The target was a heavy metal transport/detoxification protein from Cyanobacteriota.

Target sequence: MALKLNVPTLDNSDAADTIKSVILSSEPDTKIDVDLDSKTITLDGEASEETYKQLIEAAGYNISTK

Starting nanobody, numbered sequentially along the chain: QVQLQESGGGLVQAGGSLRLSCAASGNVLSNAIRGWYRQAPGKEREFVAGILGNGGTNYADSVKGRFTISRDNAKNTVYLQMNSLKPEDTAVYYCAVVQKVPGSRHDVQTYWGQGTQVTVSS

All structures and binding effects described here were computed, not measured.

## Variant 1: position 107

Swapping the nanobody's aspartate 107 to threonine was predicted to be harmless. In CDR3, Asp107 had hydrogen-bonded to target Ser48 and Thr51, whereas threonine only grazed Thr51. New contacts, including a backbone bond from binder His106 to Thr51, may have compensated. The starting design remained the template.

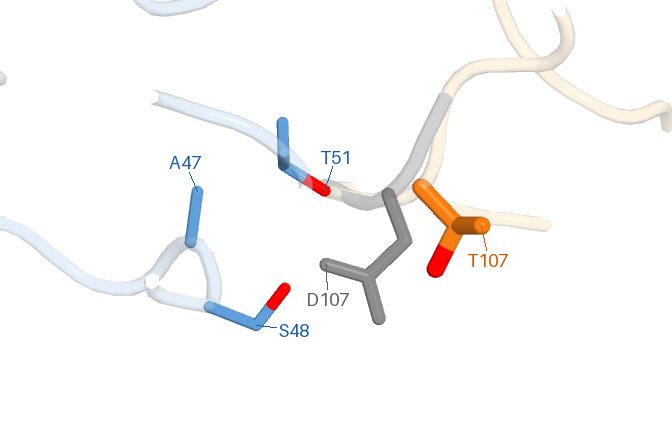
Aspartate 107 (gray) to threonine (orange), with target Ala47, Ser48 and Thr51 in blue. The close-ups each come from a single predicted structure, whose polar contacts are dashed; the description keeps to bonds found in a majority of the models.

## Variant 2: position 52

Changing leucine 52 to serine, in CDR2, was predicted to impair binding. Leucine had rested against Val22 on a target helix. Serine made no lasting contact, probably being too short and polar to cover this hydrophobic spot.

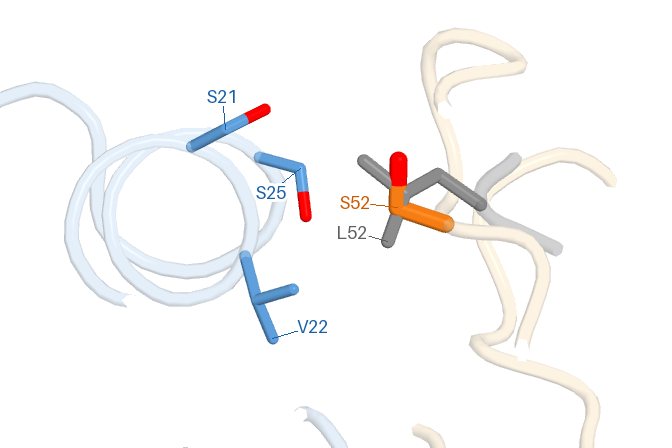
Leucine 52 to serine, beside target Ser21, Val22 and Ser25.

## Variant 3: positions 52 and 110

With leucine 52 to arginine and threonine 110 to leucine, the modelled interface deteriorated sharply. No reliable binding arrangement emerged. Placing a charge by target Val22 could have contributed, as could removing the CDR3 hydroxyl that had bonded to target Gln54.

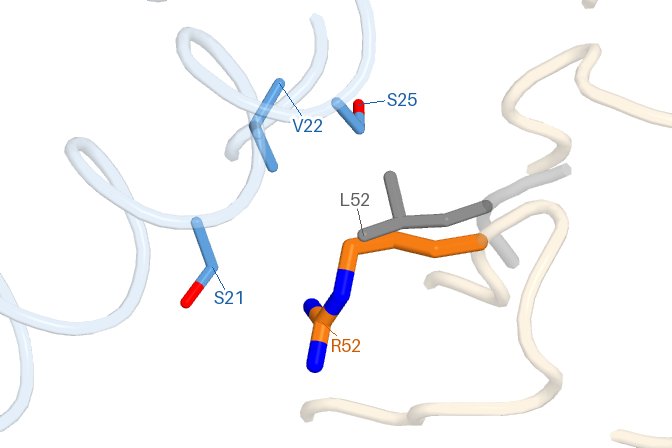
Leucine 52 to arginine, near target Ser21, Val22 and Ser25.

## Variant 4: positions 33 and 107

Isoleucine 33 to asparagine, paired with aspartate 107 to threonine, was predicted to be very harmful, and the nanobody could not be placed with confidence. Since Thr107 alone had been tolerated, suspicion fell on the CDR1 swap. Ile33 had lightly touched target Val22, Ser25, Leu55 and Ala58, a mostly nonpolar patch that may suit an amide poorly.

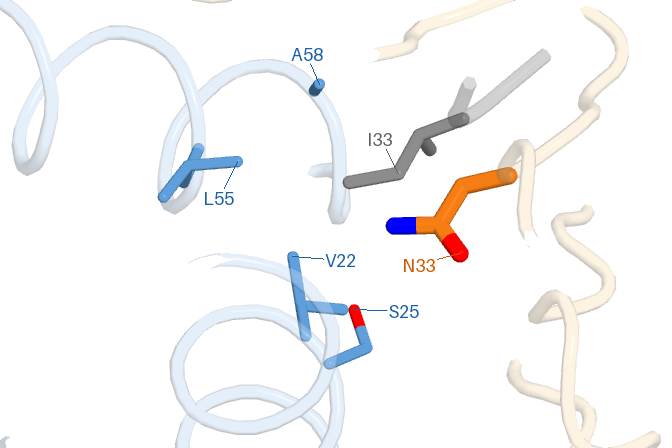
Isoleucine 33 to asparagine, among target Val22, Ser25, Leu55 and Ala58.

## Variant 5: positions 107 and 110

Together, aspartate 107 to asparagine and threonine 110 to glutamine were predicted to impair binding. Although both new side chains can form hydrogen bonds, position 107 lost those to target Ser48 and Thr51, and position 110 lost those to target Gln54. Geometry apparently mattered as well as polarity.

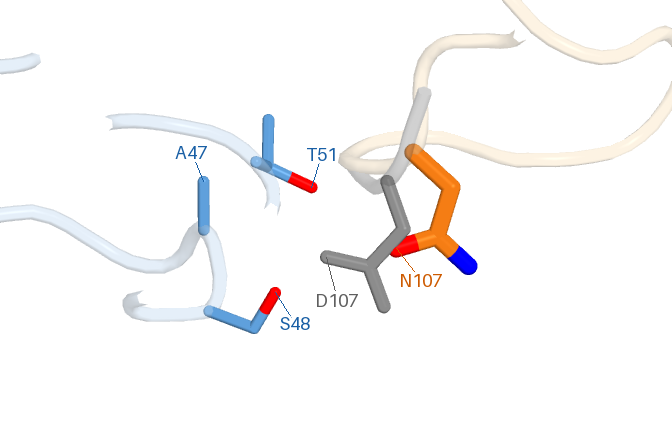
Aspartate 107 to asparagine, with target Ala47, Ser48 and Thr51.

## Variant 6: position 98

The CDR3 swap of valine 98 to threonine was predicted to be neutral. Valine had brushed target Leu55 and Ala58, and the similarly shaped threonine settled against Ala58. Binder Arg105 gained a salt bridge to target Glu46, but binder Val108 lost its backbone bond to target Thr51. The swap was not kept.

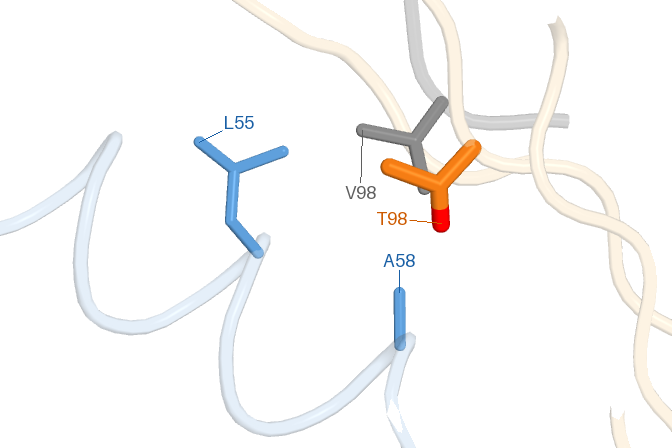
Valine 98 to threonine, beside target Leu55 and Ala58.

## Variant 7: positions 33 and 106

Combining isoleucine 33 to serine with histidine 106 to lysine was predicted to impair binding severely, leaving no trustworthy pose. In CDR3, His106 had hydrogen-bonded to target Glu27 and Glu46 and lain against both and Ala47. Lysine's charge might suit those acids, but it lacks the ring's shape. Shrinking Ile33 could equally have been responsible.

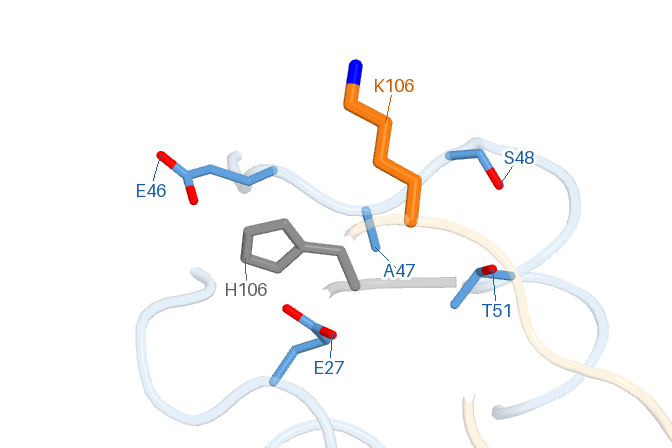
Histidine 106 to lysine, laid onto the template's pose near target Glu27, Glu46 and Ala47.

## Variant 8: positions 52 and 110

After leucine 52 to glutamine and threonine 110 to valine, the modelled interface deteriorated. Gln52 kept contact with target Val22 and added a hydrogen bond to target Ser21. Val110 leaned on target Gln54 without threonine's hydrogen bonds, a loss that may have outweighed that gain.

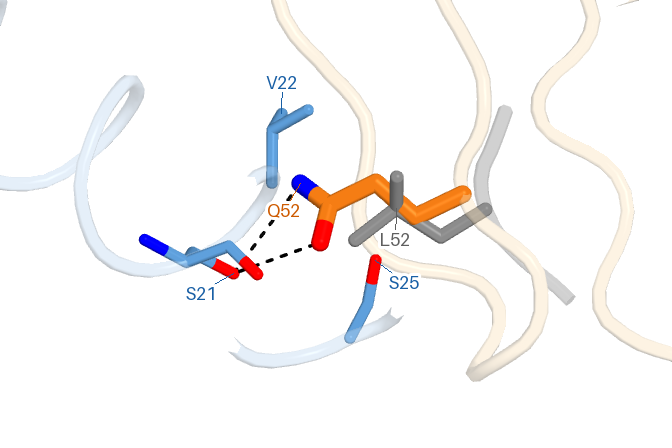
Leucine 52 to glutamine, facing target Ser21, Val22 and Ser25.

## Variant 9: position 52

Leucine 52 to glycine was predicted to be harmful. Removing the side chain removed the contact with target Val22. As with serine, this suggested that the position needed enough bulk to reach the helix.

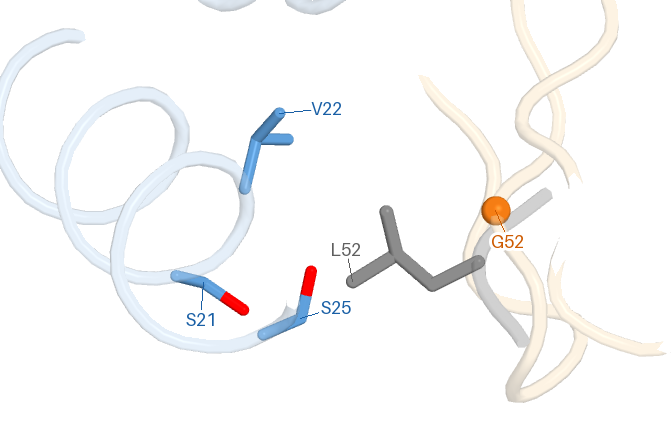
Leucine 52 to glycine, opposite target Ser21, Val22 and Ser25.

## Variant 10: positions 52 and 58

Two CDR2 swaps, leucine 52 to phenylalanine and asparagine 58 to glycine, were jointly predicted to impair binding. The ring extended the contact from target Val22 to Thr18 and Ala59. Glycine, however, gave up asparagine's contact with Thr18 and its bond to the Ala59 backbone, and binder Thr110 lost its bonds to target Gln54. This variant alone could not separate the two effects.

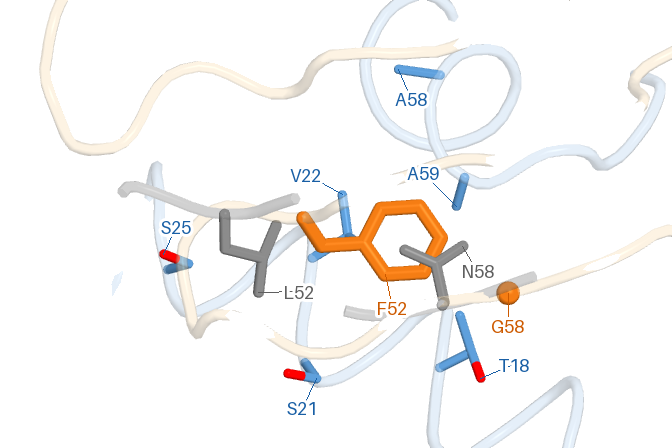
Leucine 52 to phenylalanine and asparagine 58 to glycine, with target Thr18, Val22 and Ala59.

## Variant 11: positions 107 and 109

Aspartate 107 to glutamate, with glutamine 109 to arginine, was predicted to improve binding. Glu107 preserved the hydrogen bonds to target Ser48 and Thr51, and its longer chain also nestled against Ser48. Arg109, like glutamine, only skimmed target Gln54. The contacts pointed toward glutamate, but neither swap was tested alone. Both entered the template.

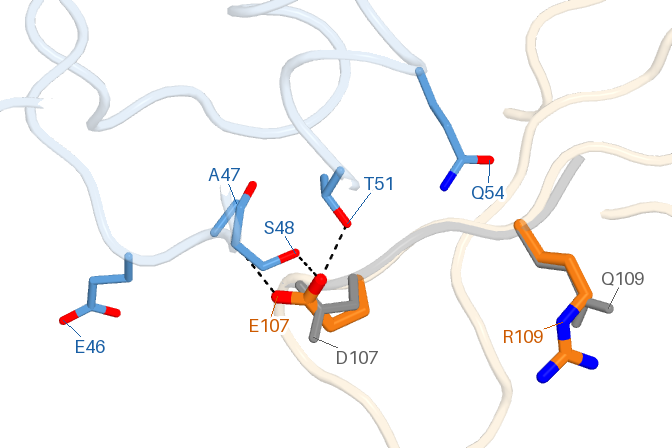
Aspartate 107 to glutamate and glutamine 109 to arginine, with target Ser48, Thr51 and Gln54.

## Variant 12: position 110

On the new template, threonine 110 to tyrosine was predicted to be very harmful. Threonine had bonded to target Gln54, while tyrosine reached the backbones of Gln54 and Ala58 and lay against the latter. Meanwhile, binder Glu107 lost its hold on target Ser48, suggesting that fitting the ring disturbed the rest of CDR3.

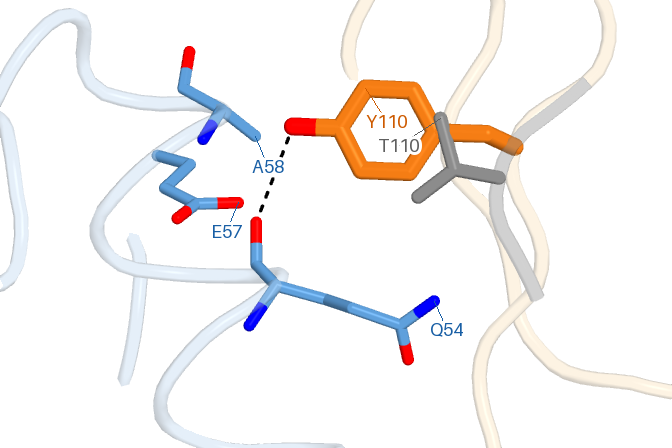
Threonine 110 to tyrosine, beside target Gln54, Glu57 and Ala58.

## Variant 13: positions 106 and 110

When histidine 106 to lysine accompanied threonine 110 to lysine, the modelled interface deteriorated greatly. There was no dependable pose to explain why. The swaps removed both the ring bonded to target Glu27 and Glu46 and the hydroxyl bonded to target Gln54, and positive charge was apparently no substitute.

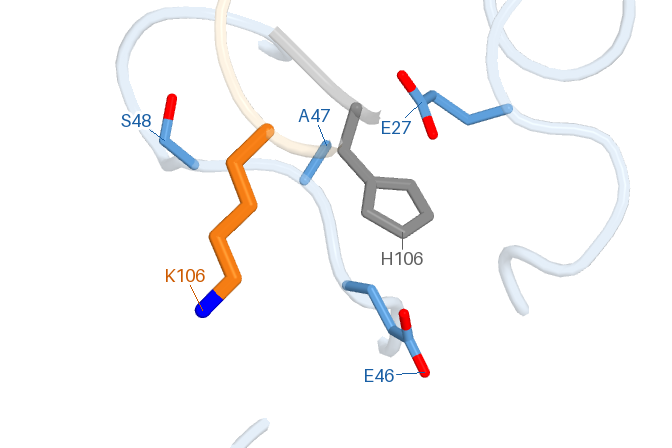
Histidine 106 to lysine, near target Glu27, Glu46, Ala47 and Ser48.

## Variant 14: position 108

Valine 108 to proline, in CDR3, was predicted to impair binding. Proline still touched target Thr51 and Gln54 and reached Leu55, but valine's backbone bonds to the first two vanished, plausibly because proline is rigid and lacks an amide hydrogen. The nanobody shifted, and its Tyr37 and Lys100 lost their bonds to the backbones of target Glu57 and Ser26.

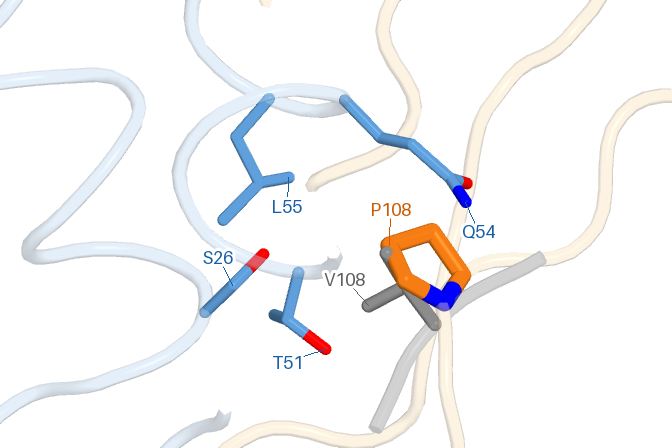
Valine 108 to proline, with target Ser26, Thr51, Gln54 and Leu55.

## Variant 15: positions 52 and 107

Leucine 52 to isoleucine plus glutamate 107 to lysine was predicted to leave binding about unchanged. Ile52 spread from target Val22 to Ser21 and Ser25, whereas Lys107 lost the bonds to target Ser48 and Thr51. Broader packing may have offset that loss. Neither swap was retained.

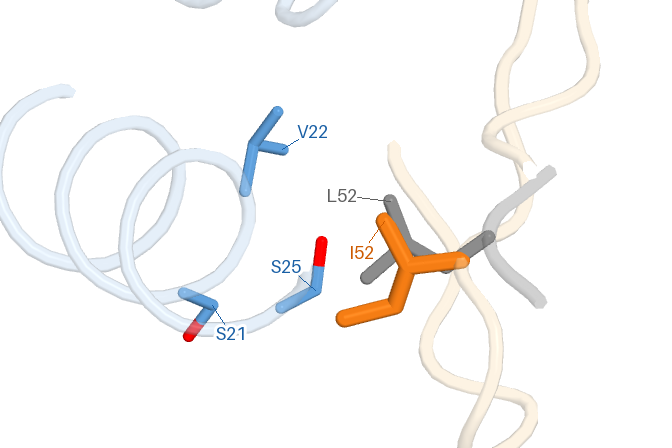
Leucine 52 to isoleucine, alongside target Ser21, Val22 and Ser25.

## Variant 16: position 52

By itself, leucine 52 to phenylalanine was predicted to be helpful, and it joined the template. Where leucine had covered target Val22, the broad ring also covered Thr18 and Ala59, probably burying more nonpolar surface. Binder Ile33 and Val98 closed onto target Ala58, and binder Asn58 gained a hydrogen bond to target Tyr61. In hindsight, glycine was the likelier problem in variant 10, although the templates differed.

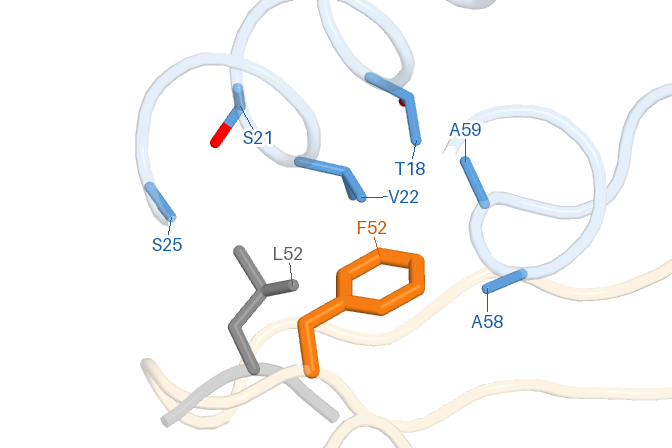
Leucine 52 to phenylalanine, with target Thr18, Val22, Ala58 and Ala59.

## Variant 17: position 54

The CDR2 swap of asparagine 54 to aspartate was predicted to be harmless but was not adopted. Both side chains scarcely reached target Ser21, so the added charge probably had little to act on.

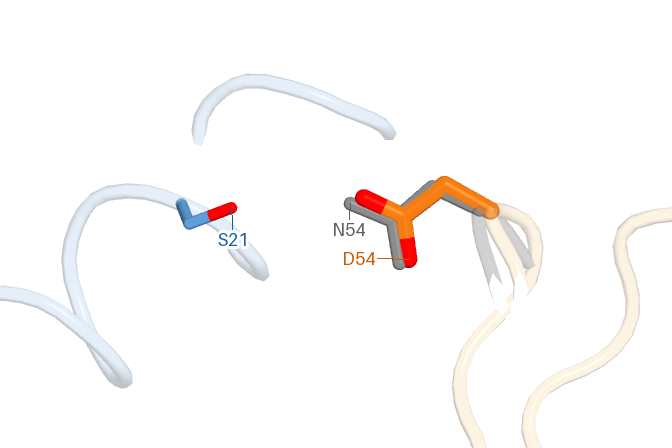
Asparagine 54 to aspartate, near target Ser21.

## Variant 18: positions 33 and 52

With isoleucine 33 to tyrosine and phenylalanine 52 to valine, the modelled interface deteriorated. Tyr33 extended beyond target Ala58 to Val22 and Ala59, while Val52 kept only Val22. Binder Asn58 lost its bond to target Tyr61, and binder Glu107 its bond to the target Ser48 backbone. A ring at position 33 seemingly could not replace one at 52.

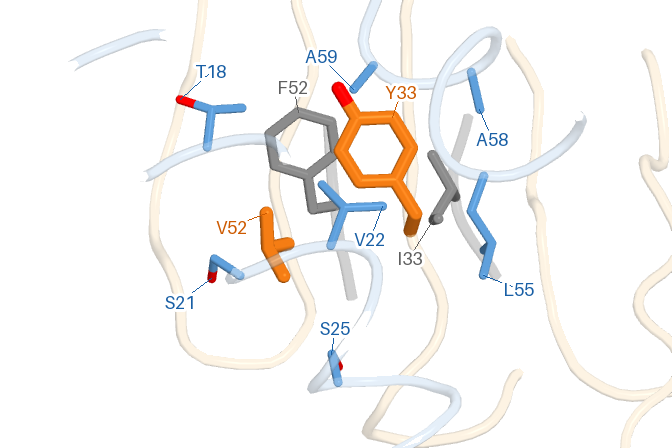
Isoleucine 33 to tyrosine and phenylalanine 52 to valine, with target Thr18, Val22, Ala58 and Ala59.

## Variant 19: position 58

Changing asparagine 58 to serine was predicted to impair binding. Serine kept the hydrogen bond to the target Ala59 backbone but lost the one to target Tyr61, presumably because its short hydroxyl could not span both partners. Binder Val108 also slipped off target Leu55.

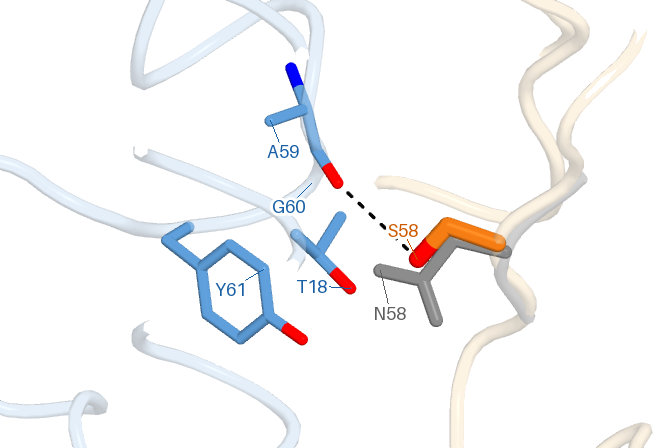
Asparagine 58 to serine, beside target Thr18, Ala59, Gly60 and Tyr61.

## What the predictions favored

The best design was variant 16, carrying leucine 52 to phenylalanine, aspartate 107 to glutamate and glutamine 109 to arginine. It was predicted to improve binding greatly over the start, with moderate confidence in its modelled interface.

Final sequence: QVQLQESGGGLVQAGGSLRLSCAASGNVLSNAIRGWYRQAPGKEREFVAGIFGNGGTNYADSVKGRFTISRDNAKNTVYLQMNSLKPEDTAVYYCAVVQKVPGSRHEVRTYWGQGTQVTVSS

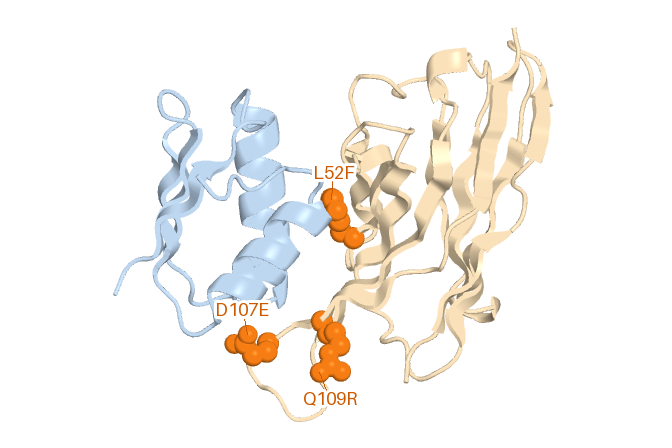
The final complex, with the target pale blue, the nanobody pale orange and the swapped side chains as orange spheres.

The predictions favored a large hydrophobic side chain at binder position 52, with phenylalanine covering target Thr18, Val22 and Ala59. Around it, binder Ile33 and Val98 met target Ala58, and binder Asn58 bridged target Ala59 and Tyr61. From the framework, Phe47 lay on target Ala59 and Gly60, and Tyr37 bonded to the target Glu57 backbone.

In CDR3, they favored well-fitted polar groups: Lys100 at target Ser26 and Glu27, His106 between target Glu27 and Glu46, and the small Thr110 at target Gln54. Val108 supplied packing and a backbone bond to target Thr51. Position 107 was more tolerant, though glutamate bonding to target Ser48 and Thr51, accompanied by binder Arg109, fared best.

The swaps to avoid were small residues at 52, a shorter side chain at 58, proline at 108 and tyrosine at 110. Small polar residues at 33, lysine at 106 and other replacements of Thr110 also fared poorly, though they were only tried alongside other swaps.